The binder covered a patch of a Bet v I type allergen from Cannabaceae, made up of two proline-containing loops, one residue of a strand and neighboring helical surfaces that mixed nonpolar and charged side chains. All structures and effects on binding described here were computed, and none was measured.

Target sequence: MAQIEKLETQVDVKSSPERFYETYVRKHYLLPKLSPNVLKDVQLISGAWDSVGSVIQYAFVPPGNLSSQIIDSVRVDAIDEKNKSITCTVLDGSESRKYYKYGSFTIQAVEKSEGGGALVKISVQYEKQNEDVPPPTMYTKFAENLFKSTDAYLINKP

Starting minibinder, 93 residues: MTESQKKLEKLKKKLAKKLREKGYSEDEVEKMFKYFSMAYYELPPPEDSNSIIKKKREKGNFDTEVLRGLAEYVAKKYKGRPKKLMEVFLEVL

Predicted structure:
């Protein structure tokens, strides 16, 4: 029986939900400069960075440079500017599709009830190709690093 | 490329050659390294061996001893193909 699984994580950031979301979504092209240890490149294959239907391709740096470069492409499925969320689906031909039959993720920046800043959440839904496949922890760690680097950029912006 | 990246590439090339000599395809060798990448962030700090390996991992400096520790962890934690591939990997180290 096919089984959709979920993996979630979050990062506390000092930036407001609005500033984080604006930079992370509309200036997504900055990420390779902000996180060169995680992301070698990101390309807008079609559409726009902040548009539903757009296709974005990532060239990730494998952890520790232990394996070949990881190329994944995603389609933007939904954008909710009011709630500061974006949802994407991983496309065929992606490296991750060798291990997962299905993958989608939602990133959302949420205002913290106290202390200012935001919680930046990523929720990954996936189906493993087989029971031997580990959960997609590598990808959620990539995301955590990207979130932290984006926040560092924002808090040090002149 | 840093000196430690150059050393890692030489080590990977040597290990890949040994694995191919044992009859593993290039695809199988690449999968072994992909399982390391997929499991890399799940590894606990290696408490006993252990500040040296931790520091090497944090700096991205990999040698035979670091790769052995990673392979042993993957083989212990996972089942099926990842476990079997890492057990083979340990034989050629």
């Amino acid at each position: 029986m096919a089984q959709i699984e979920k993996l979630e994580t979050q990062v506390d950031v000092k930036s407001s939900p609005e500033r984080f979301y604006e930079t992370y979504v509309r200036k997504h092209y900055l990420l390779p400069k902000l996180s060169p240890n995680v992301l070698k490149d990101v390309q807008l294959i079609s559409g726009a960075w902040d548009s539903v239907g757009s296709v974005i391709q990532y060239a990730f740096v494998p952890p520790g440079n232990l394996s070949s470069q990881i190329i994944d492409s995603v389609r933007v499925d939904a954008i909710d500017e009011k709630n500061k969320s974006i949802t994407c689906t991983v496309l065929d031909g992606s490296e991750s599709r060798k291990y997962y039959k299905y993958g989608s993720f939602t990133i959302q920046a949420v205002e913290k009830s106290e202390g200012g800043g935001a919680l930046v959440k990523i929720s990954v839904q996936y189906e493993k190709q087989n029971e031997d496949v580990p959960p997609p922890t590598m990808y959620t760690k990539f995301a955590e690093n990207l979130f932290k680097s984006t926040d560092a950029y924002l808090i040090n912006k002149p | 490329m840093t000196e430690s990246q150059k050393k890692l590439e030489k080590l990977k090339k040597k290990l890949a050659k040994k694995l191919r000599e044992k009859g593993y395809s290039e695809d199988e060798v690449e999968k072994m390294f992909k399982y390391f990448s997929m499991a890399y962030y799940e590894l606990p700090p290696p408490e006993d061996s252990n500040s040296i390996i931790k520091k090497k991992r944090e700096k991205g400096n990999f040698d035979t001893e670091v790769l052995r520790g990673l392979a042993e962890y993957v083989a212990k934690k996972y089942k099926g193909r990842p476990k079997k591939l890492m057990e083979v990997f340990l034989e050629v180290l």

Round 1 tested Gln5Glu in binder helix 1, where the glutamine grazed target Asn65. Next to the starting design, the variant was predicted to bind about equally well. Glutamate made the same marginal contact and was not kept.

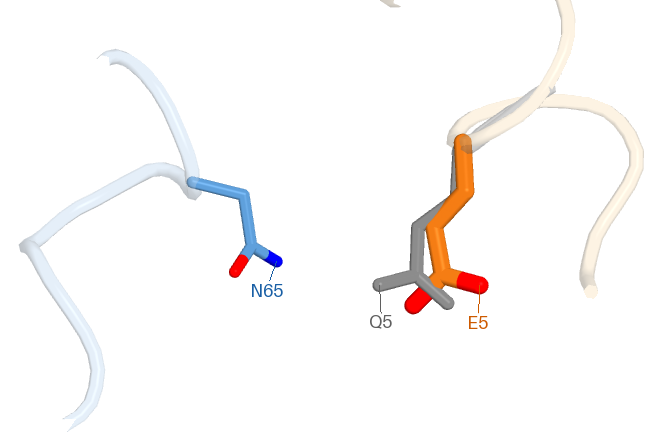
Gln5Glu near target Asn65, with the old side chain in gray, the new one in orange and the target in blue. In every panel, a dashed line is a polar contact in that particular model; the text goes by what most predictions agree on, which may be fewer bonds.

In round 2, Lys34Tyr replaced a helix 2 lysine that touched target Ser67, hydrogen-bonded to Ser68 and formed a salt bridge with Glu95. The mutation seemed inconsequential for modelled binding and was not kept. Tyrosine lay against target Tyr99 and Met138, perhaps offsetting the lost polar contacts with nonpolar ones.

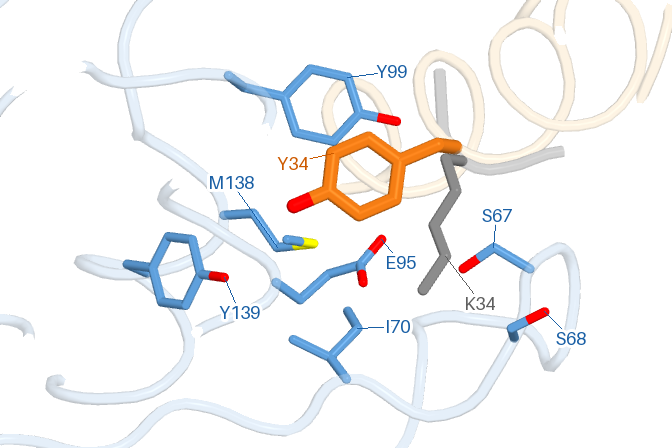
Lys34Tyr with target Ser67, Ser68, Glu95, Tyr99 and Met138.

Round 3 combined Phe33Glu and Ser37Thr in helix 2. The phenylalanine had rested on target Leu66 and Ser67, and the serine had hydrogen-bonded to Ser67. The pair sharply decreased predicted affinity and was discarded. The binder could not be placed reliably, and this round did not separate the two effects.

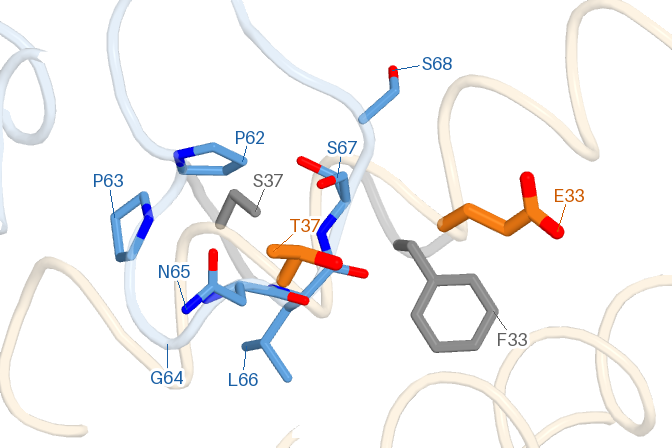
Phe33Glu and Ser37Thr laid onto the earlier pose, near target Pro63, Leu66 and Ser67.

In round 4, Tyr41Arg removed a helix 2 ring that contacted target Pro63 and Lys141. Compared with the starting design, the variant was predicted to bind far worse. No dependable complex emerged; arginine may have sacrificed ring packing against the proline while bringing positive charge near the lysine.

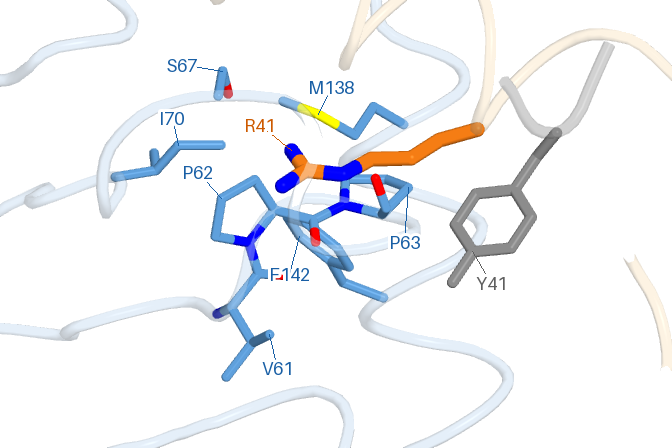
Tyr41Arg laid onto the earlier pose, near target Pro63, Met138 and Phe142.

Round 5 tested Tyr35Arg, at a helix 2 position that brushed target Tyr99. It appeared neutral for computed binding and was not kept. Arginine reached target Pro134, and binder Tyr78 and Lys79 engaged target Asp132, but binder Glu42 lost its hydrogen bond to target Thr137, possibly canceling the gains.

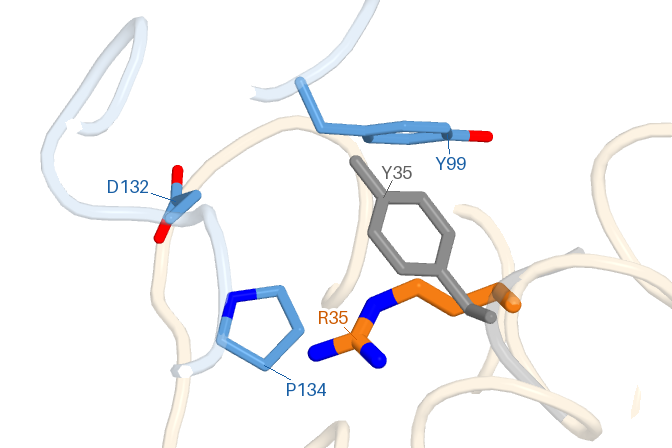
Tyr35Arg with target Tyr99, Asp132 and Pro134.

Round 6 made Phe33Glu alone, removing the ring from target Leu66 and Ser67. Predicted affinity fell steeply. Again no reliable pose resulted, so this mutation sufficed without Ser37Thr, probably because a carboxylate is costly to bury beside leucine.

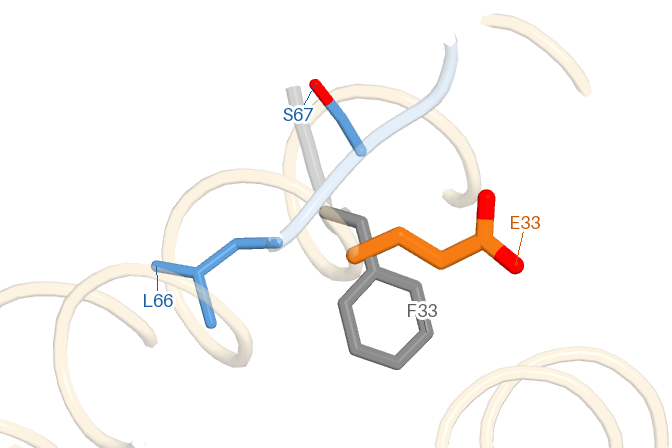
Phe33Glu laid onto the earlier pose, near target Leu66 and Ser67.

In round 7, Phe36Leu replaced another helix 2 ring lying against target Leu66. Next to the starting design, the variant was predicted to bind better, and it became the best design so far. Leucine only skimmed Leu66, and binder Phe33 lost its contact there, while binder Met38 gained one with target Met138. The smaller side chain may have let the helix settle differently.

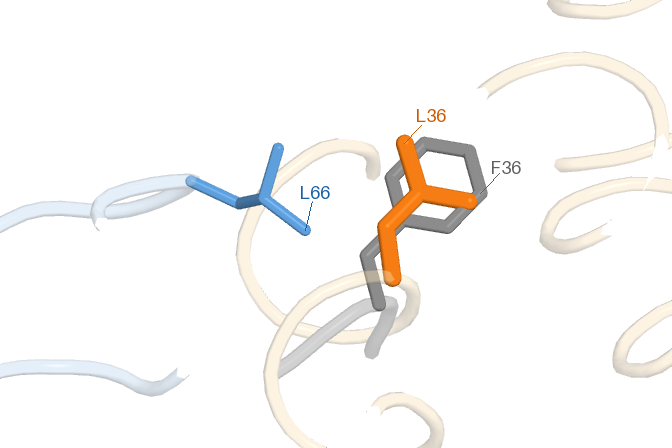
Phe36Leu beside target Leu66.

Round 8 repeated Gln5Glu, with the glutamine still at the fringe of target Asn65. Placed in the best design so far, it seemed immaterial to predicted binding and was left out. The contact remained slight.

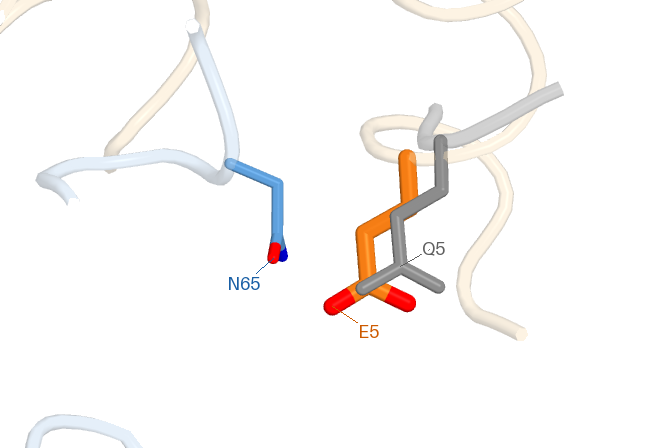
Gln5Glu beside target Asn65.

In round 9, Tyr40Glu replaced a helix 2 tyrosine covering target Pro63 and Gly64. The change greatly decreased computed affinity. The pose became uncertain, plausibly because this stretch of loop offered a surface for a ring but no partner for a charge.

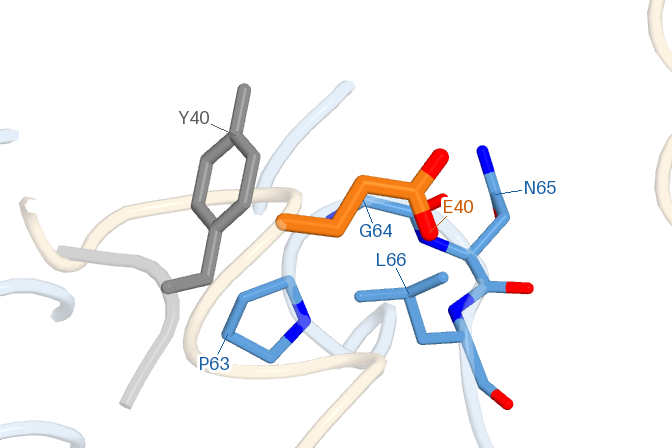
Tyr40Glu laid onto the earlier pose, near target Pro63 and Gly64.

Round 10 tested Ile52Glu in helix 3, where isoleucine had no consistent contact with the target. The variant was predicted to bind about as well as the best design so far and was not kept. Glutamate likewise stayed clear of the interface.

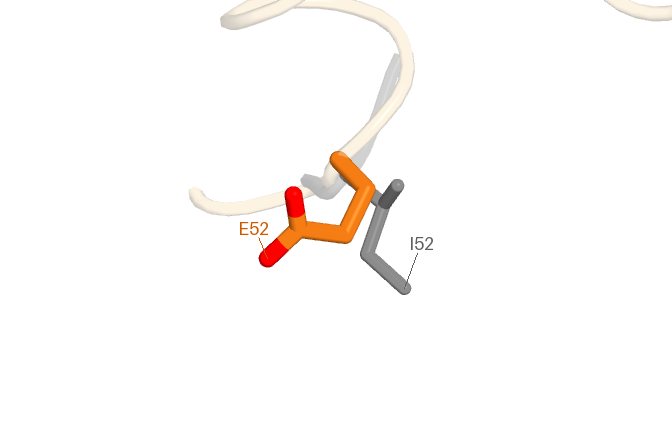
Ile52Glu, with no target residue close enough to draw.

In round 11, Gly80Glu added a side chain to a binder loop that lightly touched target Asp132. It appeared strongly unfavorable to modelled binding. No trustworthy pose was obtained. The loop may have needed glycine's small size or backbone freedom, with repulsion from the aspartate a possible further cost.

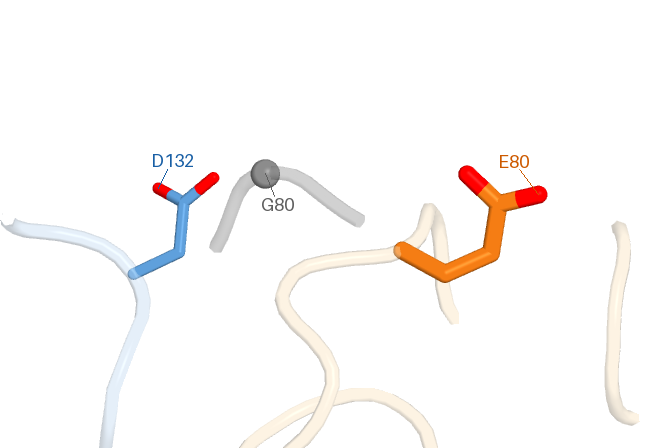
Gly80Glu laid onto the earlier pose, near target Asp132.

Round 12 tested Ser37Val, whose serine by then hydrogen-bonded to the backbone of target Pro63. The change increased predicted affinity and was carried forward with Phe36Leu. Valine nestled among target Pro62, Pro63, Leu66 and Met138, suggesting that this nonpolar recess suited methyl groups better than a hydroxyl. Binder Phe33 also regained target Leu66, and binder Lys34 gained a hydrogen bond to target Ser68 and contact with Ile70.

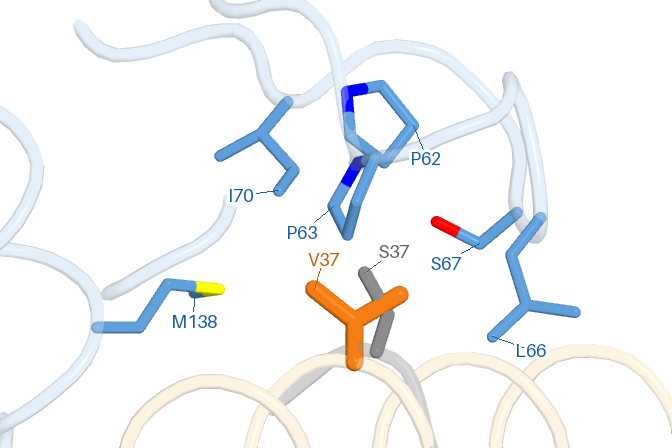
Ser37Val among target Pro62, Pro63, Leu66 and Met138.

Round 13 paired Leu36Met, at the edge of target Leu66, with Tyr78Met, in a binder loop resting on target Pro134. Next to the best design so far, the variant was predicted to bind worse. Both methionines preserved those contacts, while binder Tyr35 gained packing against target Tyr99 and binder Lys34 lost its packing against target Glu95. A flexible chain may have matched proline less well than a ring did, but neither mutation was isolated.

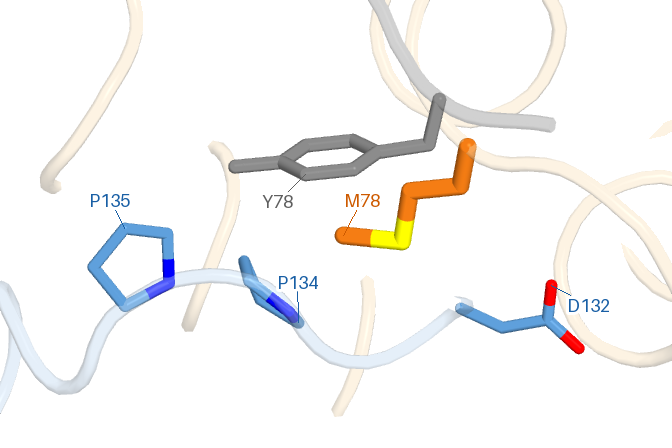
Tyr78Met with target Asp132, Pro134 and Pro135.

In round 14, Glu30Ile replaced a helix 2 glutamate that hydrogen-bonded to the backbone and side chain of target Ser68. It seemed highly unfavorable to predicted binding. Isoleucine made no lasting contact, binder Phe33 lost target Ser67, and binder Lys34 lost target Ile70 and a hydrogen bond to Ser68. The carboxylate had probably anchored this part of the helix.

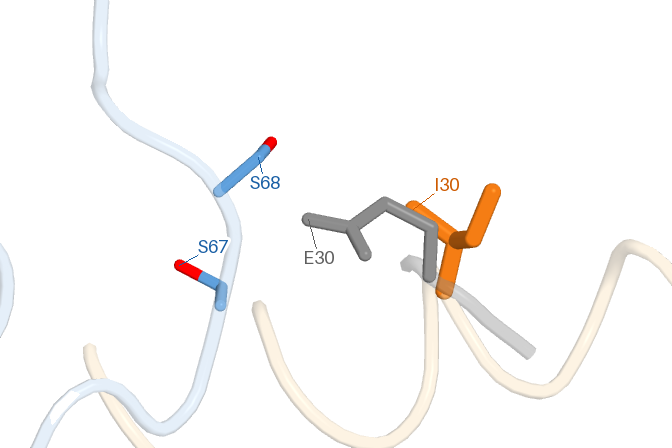
Glu30Ile near target Ser67 and Ser68.

Round 15 combined Tyr40Arg, at the ring covering target Pro63, with Leu67Phe, at a helix 4 leucine touching target Leu66. Together they markedly decreased modelled affinity. The complex could not be placed with confidence. Losing the ring, as in round 9, or crowding Leu66 could each have been responsible.

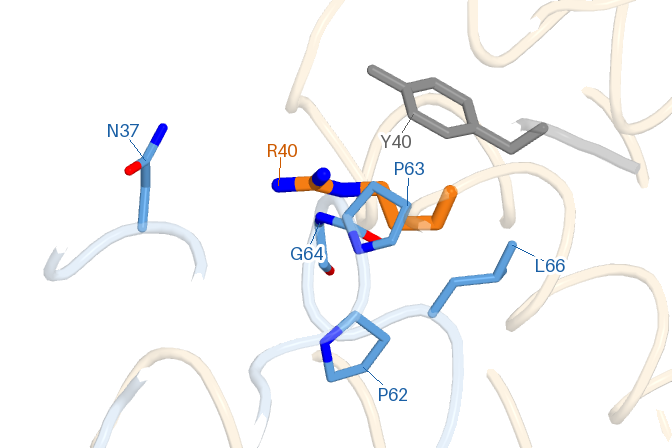
Tyr40Arg laid onto the earlier pose, near target Pro62, Pro63, Gly64 and Leu66.

Round 16 tested Gly80Lys at the loop glycine bordering target Asp132. Relative to the best design so far, the variant was predicted to bind far worse. Lysine found no stable partner, the binder shifted, and its Lys34 no longer lay against target Glu95. Since both charges fared poorly at position 80, loss of glycine was the likelier cause.

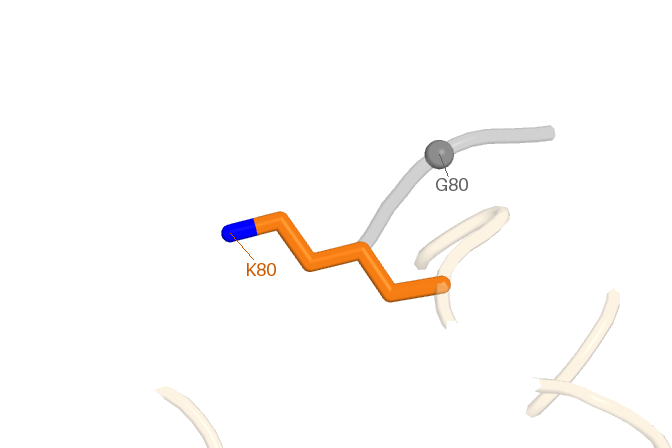
Gly80Lys with the old binder laid onto the new pose and no target residue close enough to draw.

Round 17 combined Lys12Met in helix 1 with Lys31Glu in helix 2. Lys12 had touched target Leu66 and hydrogen-bonded to the backbone of Asn65 and Leu66, whereas binder Lys31 had no persistent contact. The pair appeared favorable to computed binding and was kept. Methionine lay against Leu66 without the hydrogen bonds, and binder Glu31 stayed off the target. Binder Leu8 gained target Gly64, binder Phe33 and Val37 lost target Leu66, and binder Lys34 no longer sat near the like-charged target Lys98. Nonpolar packing or reduced repulsion might have explained the gain, but neither mutation could be credited alone.

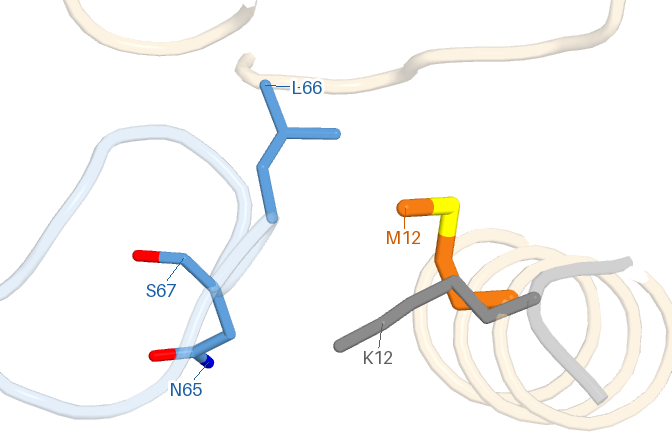
Lys12Met with target Asn65, Leu66 and Ser67.

In round 18, Glu30Tyr replaced the glutamate that touched and hydrogen-bonded to target Ser68. The change severely decreased predicted affinity. No credible pose remained, which again suggested a need for the carboxylate's hydrogen bonds.

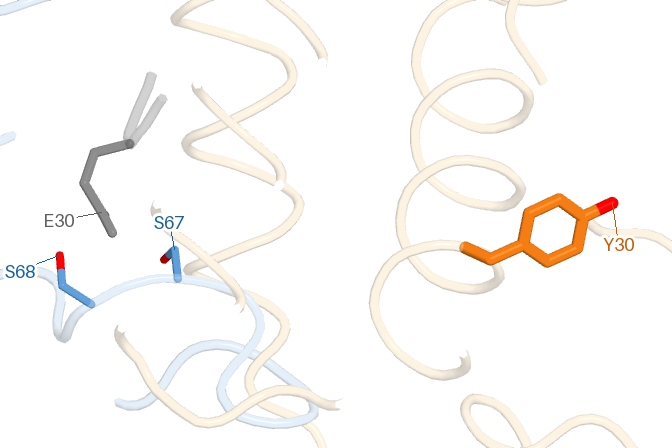
Glu30Tyr laid onto the earlier pose, near target Ser67 and Ser68.

The highest-ranked design was that of round 17, carrying Lys12Met, Lys31Glu, Phe36Leu and Ser37Val. It was predicted to bind far better than the starting design, with a confidently modelled interface.

Final sequence: MTESQKKLEKLMKKLAKKLREKGYSEDEVEEMFKYLVMAYYELPPPEDSNSIIKKKREKGNFDTEVLRGLAEYVAKKYKGRPKKLMEVFLEVL

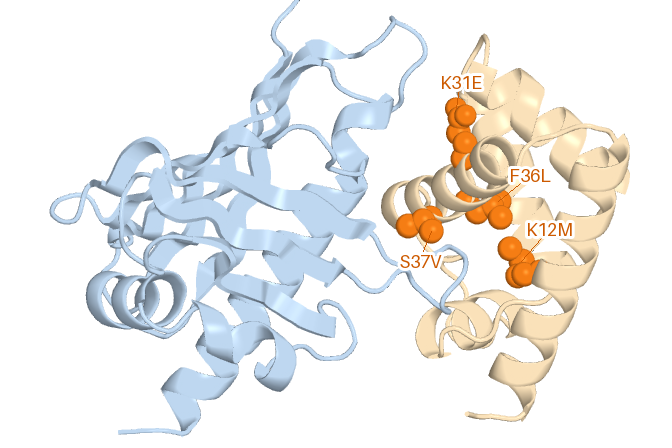
The final complex, with the target in pale blue, the binder in pale orange and side chains that differ from the start as orange spheres.

Overall, the predictions favored an interface carried by binder helix 2 along the target loop from Pro62 to Ser68. They favored glutamate at binder position 30 to hydrogen-bond with target Ser68, an aromatic ring at 33 against target Ser67, and rings at 40 and 41 around target Pro63, although these rings were compared only with charged replacements. Valine was preferred to serine at 37, leucine to phenylalanine at 36, and binder Met12 with Glu31 to the two lysines. Binder Leu8, Met12 and Phe62 surrounded target Leu66, while binder Met38 and Tyr78 covered target Pro134.

The predictions disfavored charge in place of the rings at binder positions 33, 40 and 41, isoleucine or tyrosine at 30, either charge in place of Gly80, and paired methionines at 36 and 78. Positions 5, 34, 35 and 52 tolerated the mutations tried, with no expected gain in binding.